# Side-chain substitutions in a minibinder against a Streptomyces DUF3515 protein

The target was a DUF3515 domain-containing protein from Streptomyces: MLMAAAGCSSSSDADTGAAVPSPSAKEAAACAALDKALPDSVAGQKRHDPTPDSPLTARWGNGDAEIVLRCGIPRPEEMSDPTLPGVGVEGVDWTVQQRAEGPRFITQYRDPYVELLTGKRYANDASVLQPFGAPIQQAIAKTV

The starting design was a 63-residue minibinder: QPPKFVEIRASGNTLYLRDENGHEFTLRYLLIDMEEFLREYRAEPDPPNVLEYFLERVERLRR

Predicted structure:
């Protein structure tokens, strides 16, 4: 049996997906609640989770339509930058960072932080954030 | 694809948007007076989508 192992493929699996965050136990509980509230589809893309599977991560679609969520990331250093632009959608405020691969969004004024890494299809399109509003409001408390 | 905005209102450093389906969005940036931004946007002869216009202005201001 190999290794099979082993549950193991384990080492490869750990290396292949988006990094799974390591939040505190309280933050992880909030992220687990968020995970249960996340929709099966976003922007027409079906959910299929990254490897390794975790309540701290979620993925929809692929390629230019891909959306990757990470919950419980460490506070990004740029959150202290008052010149970071913000977008509010469905009661949730996000920073926006344009990237060649597509826009990156990180929640503001909530703990833990939720990151969405979205593909090029969503360039200049804040409506991708709409389905995350209610789940985040339910699961992730505002800090102010 | 970006929403089509049918109502745009400015106050301080916040731009309030409503799309054709009634969904509401806000854009915020400390370095933009949004009343001035909106006047400039409305004066453009063939503007891009307002979110794209906003993000382009932000990029220039951050550098």

The site centred on an exposed target strand, G86 to V89, whose backbone paired with the binder's third strand. The target loop from D81 to P85 led into this strand, and N124, D125, A126, S127 and Q130 formed a neighbouring patch. The binder's second helix reached both the loop and the patch. Throughout, residues numbered 81 or higher belong to the target, and lower numbers to the binder.

Every structure and binding effect described here was computed, not measured. Each variant was compared with the baseline, the best design up to that point.

## 1. P2Y/D19H

Binder P2, in the N-terminal loop, grazed target N124 and D125, while D19, on the second strand, lay at the edge of Q130. Replacing them with tyrosine and histidine was predicted to be harmful, and the starting design remained the baseline.

Neither new residue held a steady contact, although binder H23 gained a hydrogen bond to target E90. Losing proline's rigidity or aspartate's charge may have mattered, but the pair did not separate these effects.

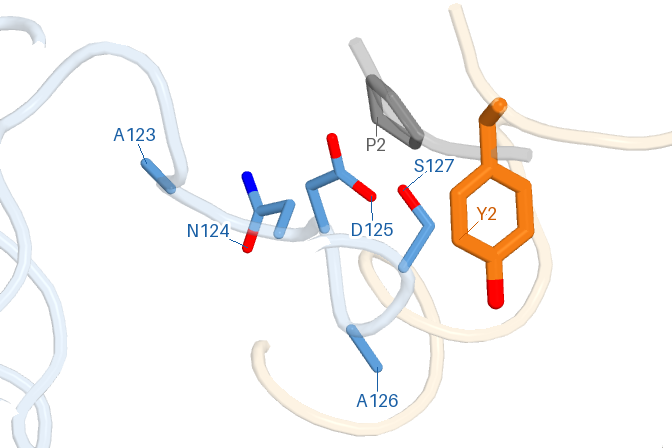
P2Y beside target A123 to S127, with the old side chain in gray, the new one in orange and target residues in blue. Dashes in these pictures mark polar contacts in a single prediction; some don't hold up in repeat predictions, and the text doesn't count them.

## 2. F54Y

F54, on the binder's second helix, rested against target P85. Adding a hydroxyl to its ring was predicted to be harmful, so phenylalanine stayed.

Y54 formed a hydrogen bond to the backbone of G86 but no longer packed against P85. Aromatic faces pair well with proline rings, and a polar bond that must compete with water may have been a poor exchange.

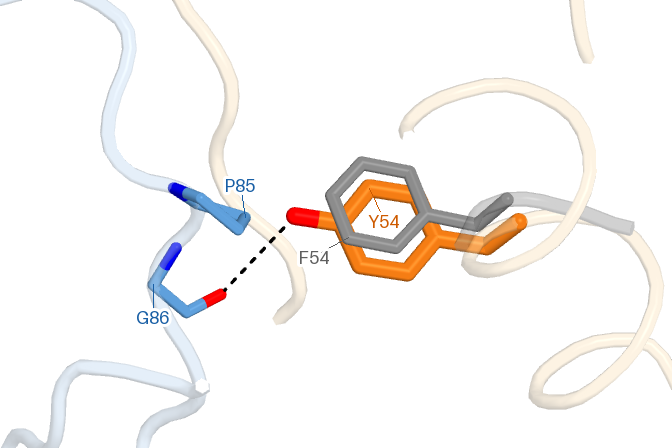
F54Y with target P85 and G86.

## 3. L27V/Y29Q

L27, on the binder's third strand, lay against target V87. In the following loop, Y29 covered T83, L84 and P85 and hydrogen-bonded to the T83 backbone. The change to valine and glutamine was predicted to be severely harmful and was not kept.

The variant could not be placed reliably on the target, leaving its contacts unknown. Shortening the leucine while removing the aromatic ring plausibly stripped too much nonpolar surface from the interface, though neither substitution could be blamed individually.

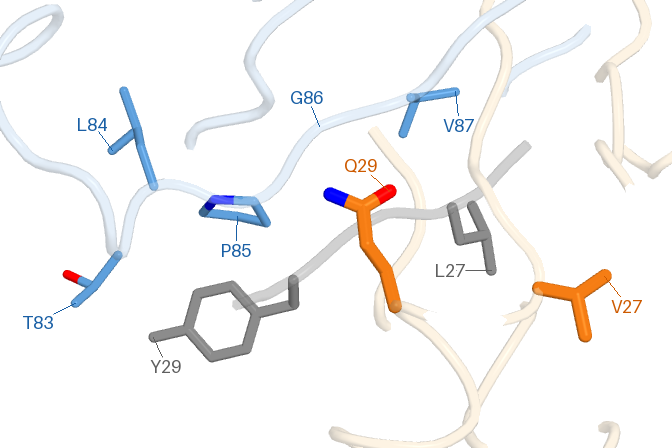
L27V/Y29Q superimposed on the baseline's pose, beside target T83 to V87.

## 4. F25Y

On the third strand, binder F25 touched target V89, A126, S127 and Q130. Tyrosine in its place was predicted to be helpful, and this variant became the baseline.

The ring still met V89, A126 and S127, while the contact with Q130 became a hydrogen bond. The likely advantage was a polar partner for the glutamine amide at little cost in packing.

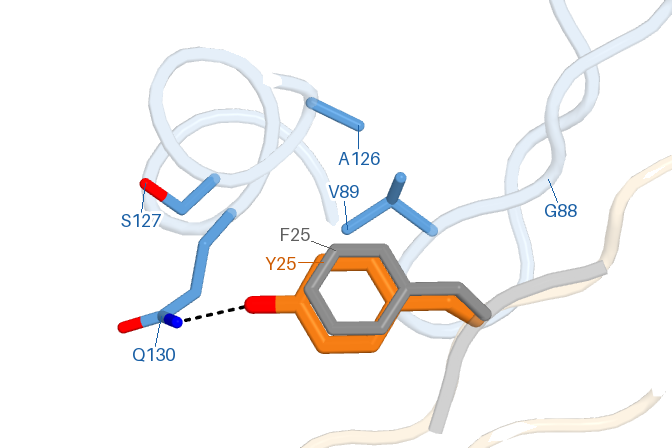
F25Y among target G88, V89, A126, S127 and Q130.

## 5. Y25A/R28M

This variant cut Y25, with its packing and its bond to Q130, back to alanine and put methionine at position 28 of the same strand. R28 had paired its backbone with target G86, formed a salt bridge with D93 and hydrogen-bonded to Q108. Together the substitutions were predicted to be helpful, and both were carried forward.

A25 only brushed G88 and V89. M28 kept the backbone pairing and lay against G86 and V87, without arginine's polar side-chain contacts, while binder D19 gained a hydrogen bond to Q130. Removing the ring may have opened Q130 to D19, but the contacts did not fully explain the gain, and neither substitution was tested alone.

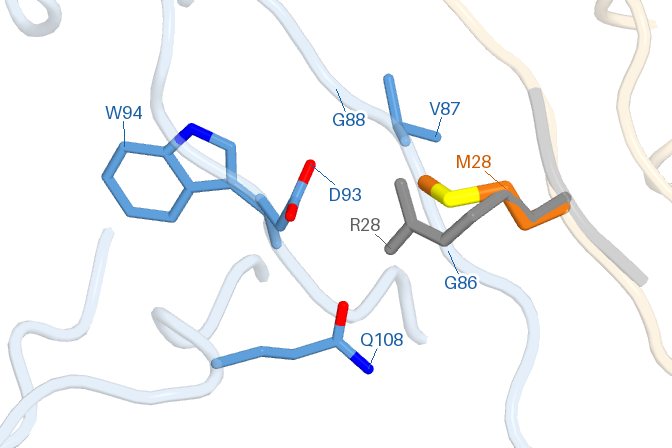
R28M near target G86, V87, G88, D93 and Q108.

## 6. L51Y

L51, on the second helix, sat against target N124, D125 and A126. A tyrosine here was predicted to be helpful and joined A25 and M28 in the baseline.

Y51 touched the same residues, and elsewhere binder H23 gained a hydrogen bond to E90. A broad, flat ring probably covered this stretch of the target better than a branched aliphatic side chain.

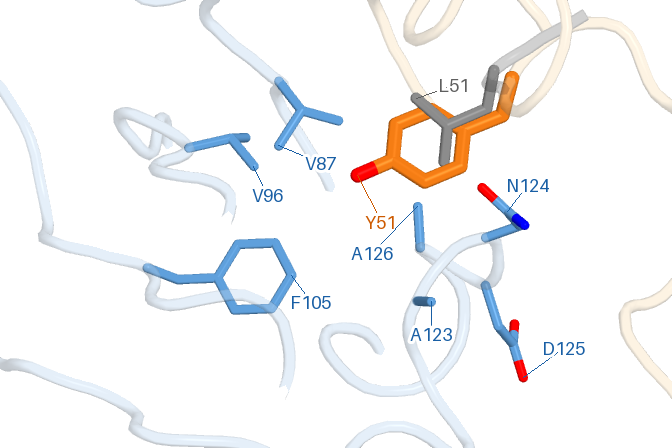
L51Y facing target A123 to A126, with V87, V96 and F105 nearby.

## 7. P2R/Y51V

Arginine replaced binder P2, which now rested on target D125, and valine replaced Y51 over N124 to A126. The predicted effect was harmful, and the baseline stood.

R2 kept contact with D125 and bonded to the A123 backbone, but V51 scarcely reached its patch. Binder L55 came against N124, and H23 lost its bond to E90. Valine's short reach and modest helix propensity offered a likely explanation, although a cost from P2R could not be excluded.

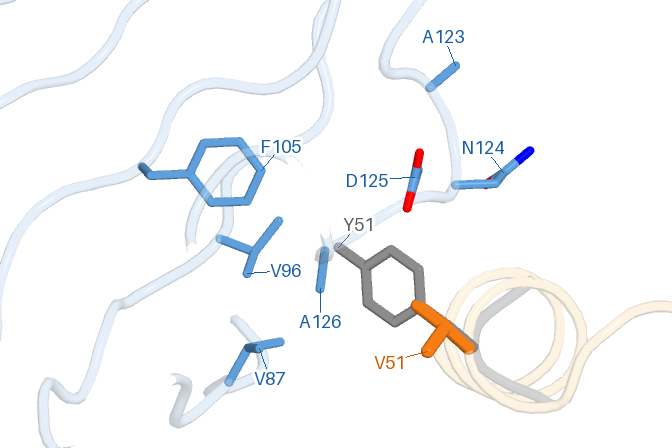
Y51V with target V87, V96, F105 and A123 to A126.

## 8. E24Y

E24, on the binder's third strand, made a backbone hydrogen bond to target E90. Tyrosine was predicted to be harmless but no improvement, so it was not adopted.

Y24 preserved that bond and added backbone pairing with E90, while binder Y51 gained contact with V87. Since position 24 engaged the target through its main chain, its side chain probably mattered little.

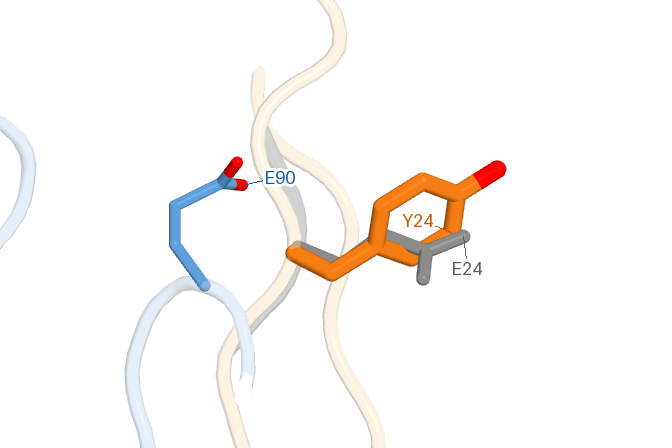
E24Y next to target E90.

## 9. V6I/E52K

V6, on the first strand, had no lasting target contact, and E52, on the second helix, leaned on target N124. Isoleucine and lysine at these positions were predicted to be neutral, leaving the baseline unchanged.

I6 stayed out of the interface, and K52 still met N124. Glutamate and lysine both offer a run of methylene groups, which may have served this uncharged neighbour equally well despite the charge reversal.

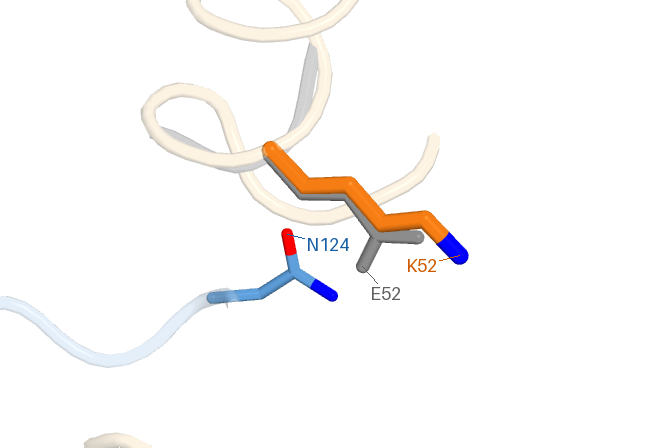
E52K alongside target N124.

## 10. Y29F/Y51H

Binder Y29, which covered target T83 to P85 and bonded to the T83 backbone, lost its hydroxyl, while Y51, over N124 to A126, became histidine. This combination was predicted to be harmful, and both tyrosines were retained.

F29 kept the packing without the hydrogen bond. H51 stayed on its patch and bonded to the N124 backbone. Elsewhere, binder L55 met Q98 and N124, and D19 lost its bond to Q130. The missing bonds or the smaller, more polar ring at 51 could each have contributed.

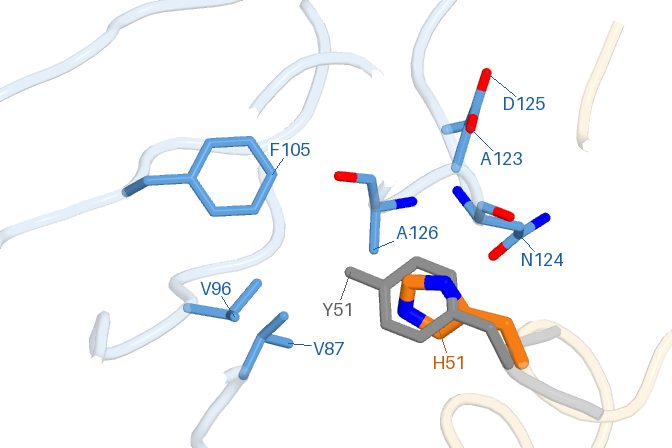
Y51H beside target A123 to A126, V87, V96 and F105.

## 11. Y51F/F54Y

Here the second helix lost a hydroxyl at Y51, over target N124 to A126, and gained one at F54, over P85. The exchange was predicted to be harmless, with no benefit to carry forward.

F51 held the same patch and also reached V87, suggesting that a ring could serve there without a hydroxyl. Y54 bonded to the G86 backbone while staying on P85, which binder L55 now touched too. That preserved packing may explain the contrast with variant 2. The gains were perhaps offset by the loss of a T26 bond to G88, the M28 pairing with G86 and the Y29 contact with L84.

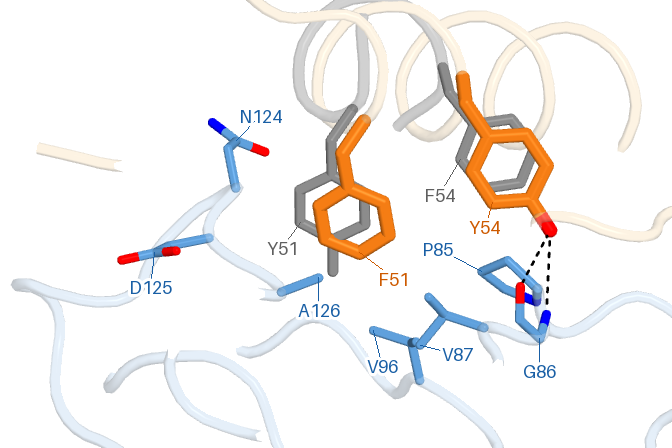
Y51F/F54Y with target P85 to V87, V96 and N124 to A126.

## 12. L55T

L55, on the second helix, made only glancing contact with target P85, Q98, A123 and N124. Threonine was predicted to make no appreciable difference, and leucine stayed.

Both T55 and binder E59 settled against Q98. The position seemed peripheral enough to accept a smaller, more polar residue.

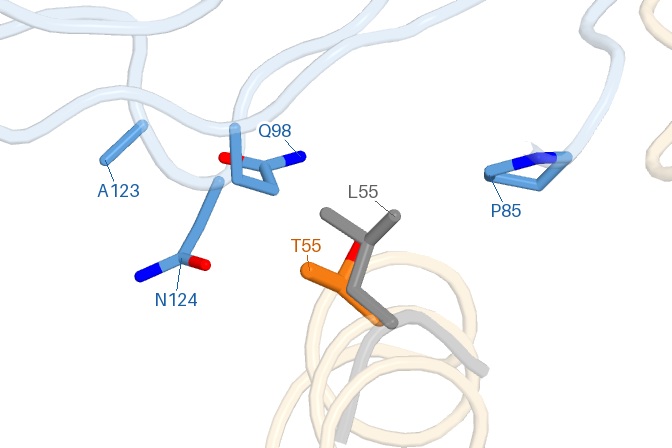
L55T among target P85, Q98, A123 and N124.

## 13. M28R/Y51L

The starting residues were restored at binder M28, whose backbone paired with target G86, and at Y51, which covered N124 to A126. Predicted to be harmful, the double reversion was set aside.

R28 kept the backbone pairing but did not recover its earlier salt bridge to D93. L51 touched the usual patch, and H23 lost its bond to E90. Undoing the gain of variant 6 could account for the result, so the effect of arginine itself remained uncertain.

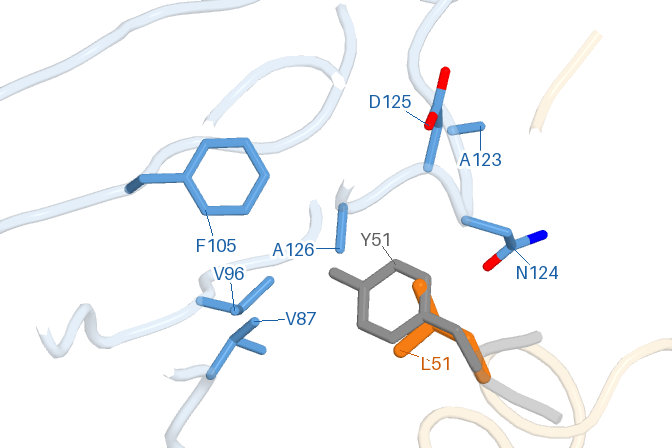
Y51L near target V87, V96, F105 and A123 to A126.

## 14. T26S

T26, on the third strand, paired backbone to backbone with target G88 and made a further hydrogen bond to that residue's main chain. Serine was predicted to be harmless, though it did not displace the baseline.

S26 retained only the backbone pairing, which suggested that this was the more important interaction at the position.

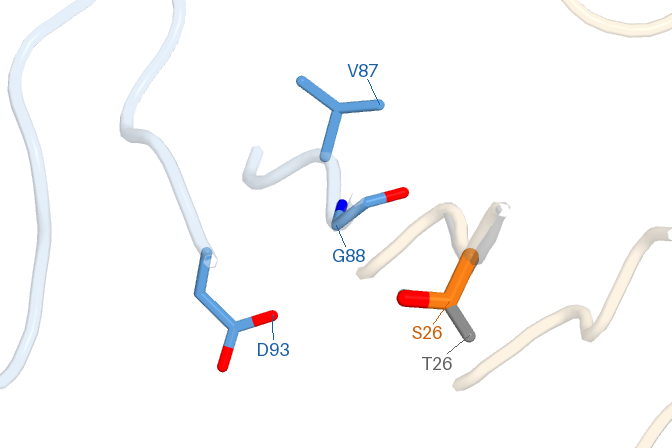
T26S beside target V87, G88 and D93.

## 15. Y51H

Histidine replaced binder Y51 over target N124, D125 and A126, this time with no accompanying substitution. The change was predicted to be harmful, so tyrosine remained.

H51 kept the packing and hydrogen-bonded to the backbones of N124, D125 and A126, while binder L55 gained contact with N124. The added bonds did not explain the result. The patch may favor a larger, less polar ring, since imidazole is costly to remove from water.

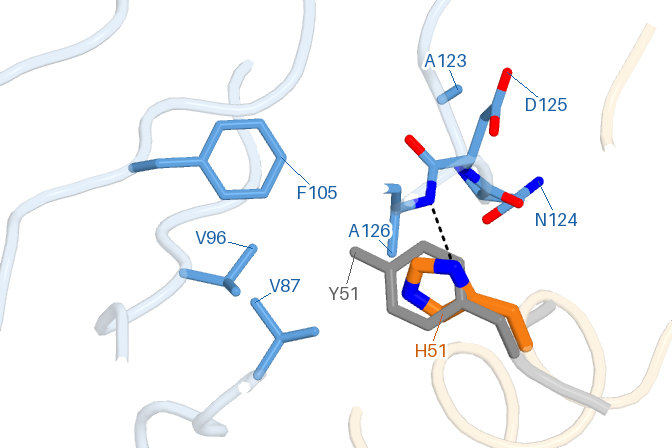
Y51H against target A123 to A126, with V87, V96 and F105 also drawn.

## 16. D19H

Binder D19, on the second strand, had been hydrogen-bonded to target Q130 in the baseline since variant 5. Its replacement by histidine was predicted to be very harmful, and aspartate was kept.

H19 found no stable partner, and the binder's N-terminal loop lost the contacts of P2 with D125 and P3 with S127. The compact carboxylate, a good acceptor for a glutamine amide, probably helped seat this whole end of the binder. The smaller penalty in variant 1, where D19 had no such bond to lose, fitted that reading.

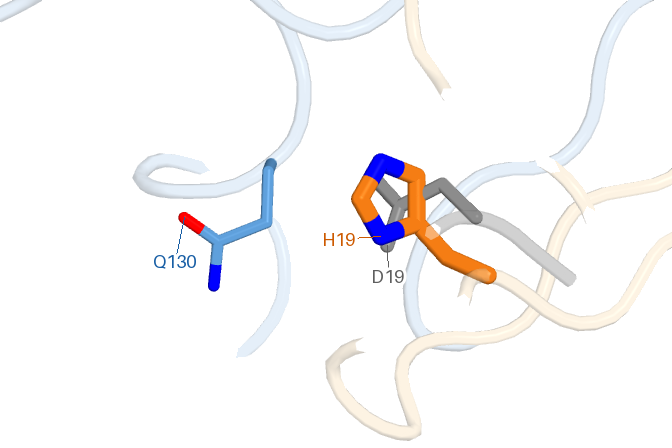
D19H opposite target Q130.

## 17. T26S/Y51L

Serine replaced binder T26, the strand partner of target G88, and leucine replaced Y51 over N124 to A126. The pair was predicted to be harmful and was not adopted.

S26 again kept only the backbone pairing, L51 stayed on its patch, and H23 lost its bond to E90. Because T26S alone had been neutral and tyrosine had outperformed leucine in variant 6, Y51L was the probable cause.

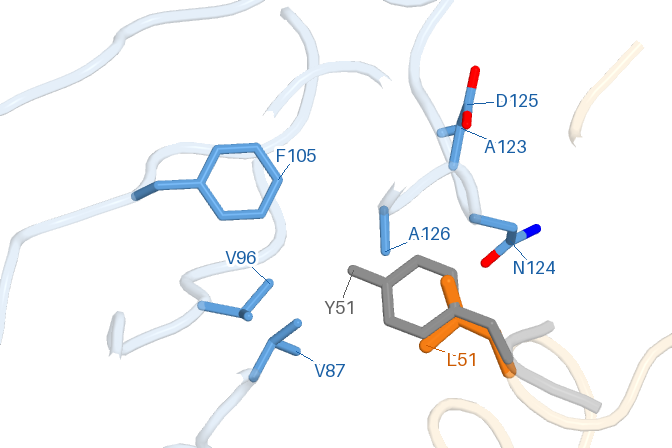
Y51L with target A123 to A126 and neighbouring V87, V96 and F105.

## The resulting design

The best design overall was variant 6, which differed from the start by F25A/R28M/L51Y: QPPKFVEIRASGNTLYLRDENGHEATLMYLLIDMEEFLREYRAEPDPPNVYEYFLERVERLRR

It was predicted to be a far better binder than the starting design, and its interface was modelled with confidence.

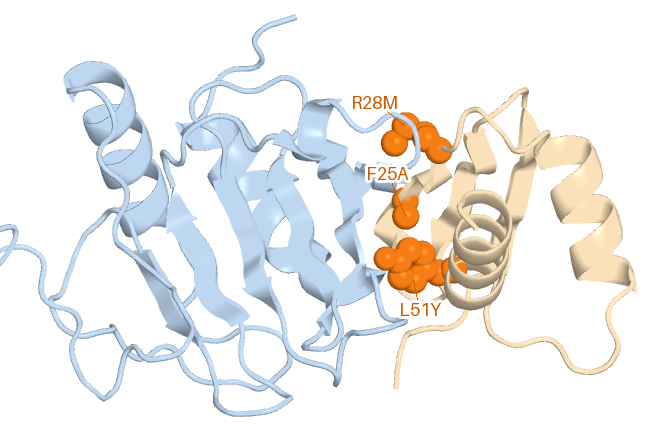
The whole final complex, with the target in pale blue, the binder in pale orange and the side chains changed by F25A/R28M/L51Y as orange spheres.

## What the target wants from a binder

The predictions favored a binder strand paired with the target's exposed edge, joining position 26 to G88 and position 28 to G86. Where the main chain did the work, as at 24 and 26, the side chains tried were interchangeable. Alanine at 25 with methionine at 28 was preferred, as a pair, to tyrosine with arginine, even at the cost of a salt bridge.

Around that strand, the favored design placed L27 on target V87, Y29 across T83 to P85, and F54 and V58 on P85. Position 51 did best with a large aromatic ring over N124 to A126: tyrosine, or phenylalanine when accompanied by F54Y. The clearest polar preference was for aspartate at 19, facing Q130. Binder H23 bonded to E90 and R62 formed a salt bridge with D81, though neither was varied, while positions 52 and 55 tolerated the substitutions tried.

The predictions argued against histidine at 19, smaller residues at 51, trimming 27 and 29 together, and giving up packing on P85 for a hydrogen bond. Extra hydrogen bonds did not by themselves improve predicted binding, and they appeared most useful when the surrounding aromatic packing was preserved.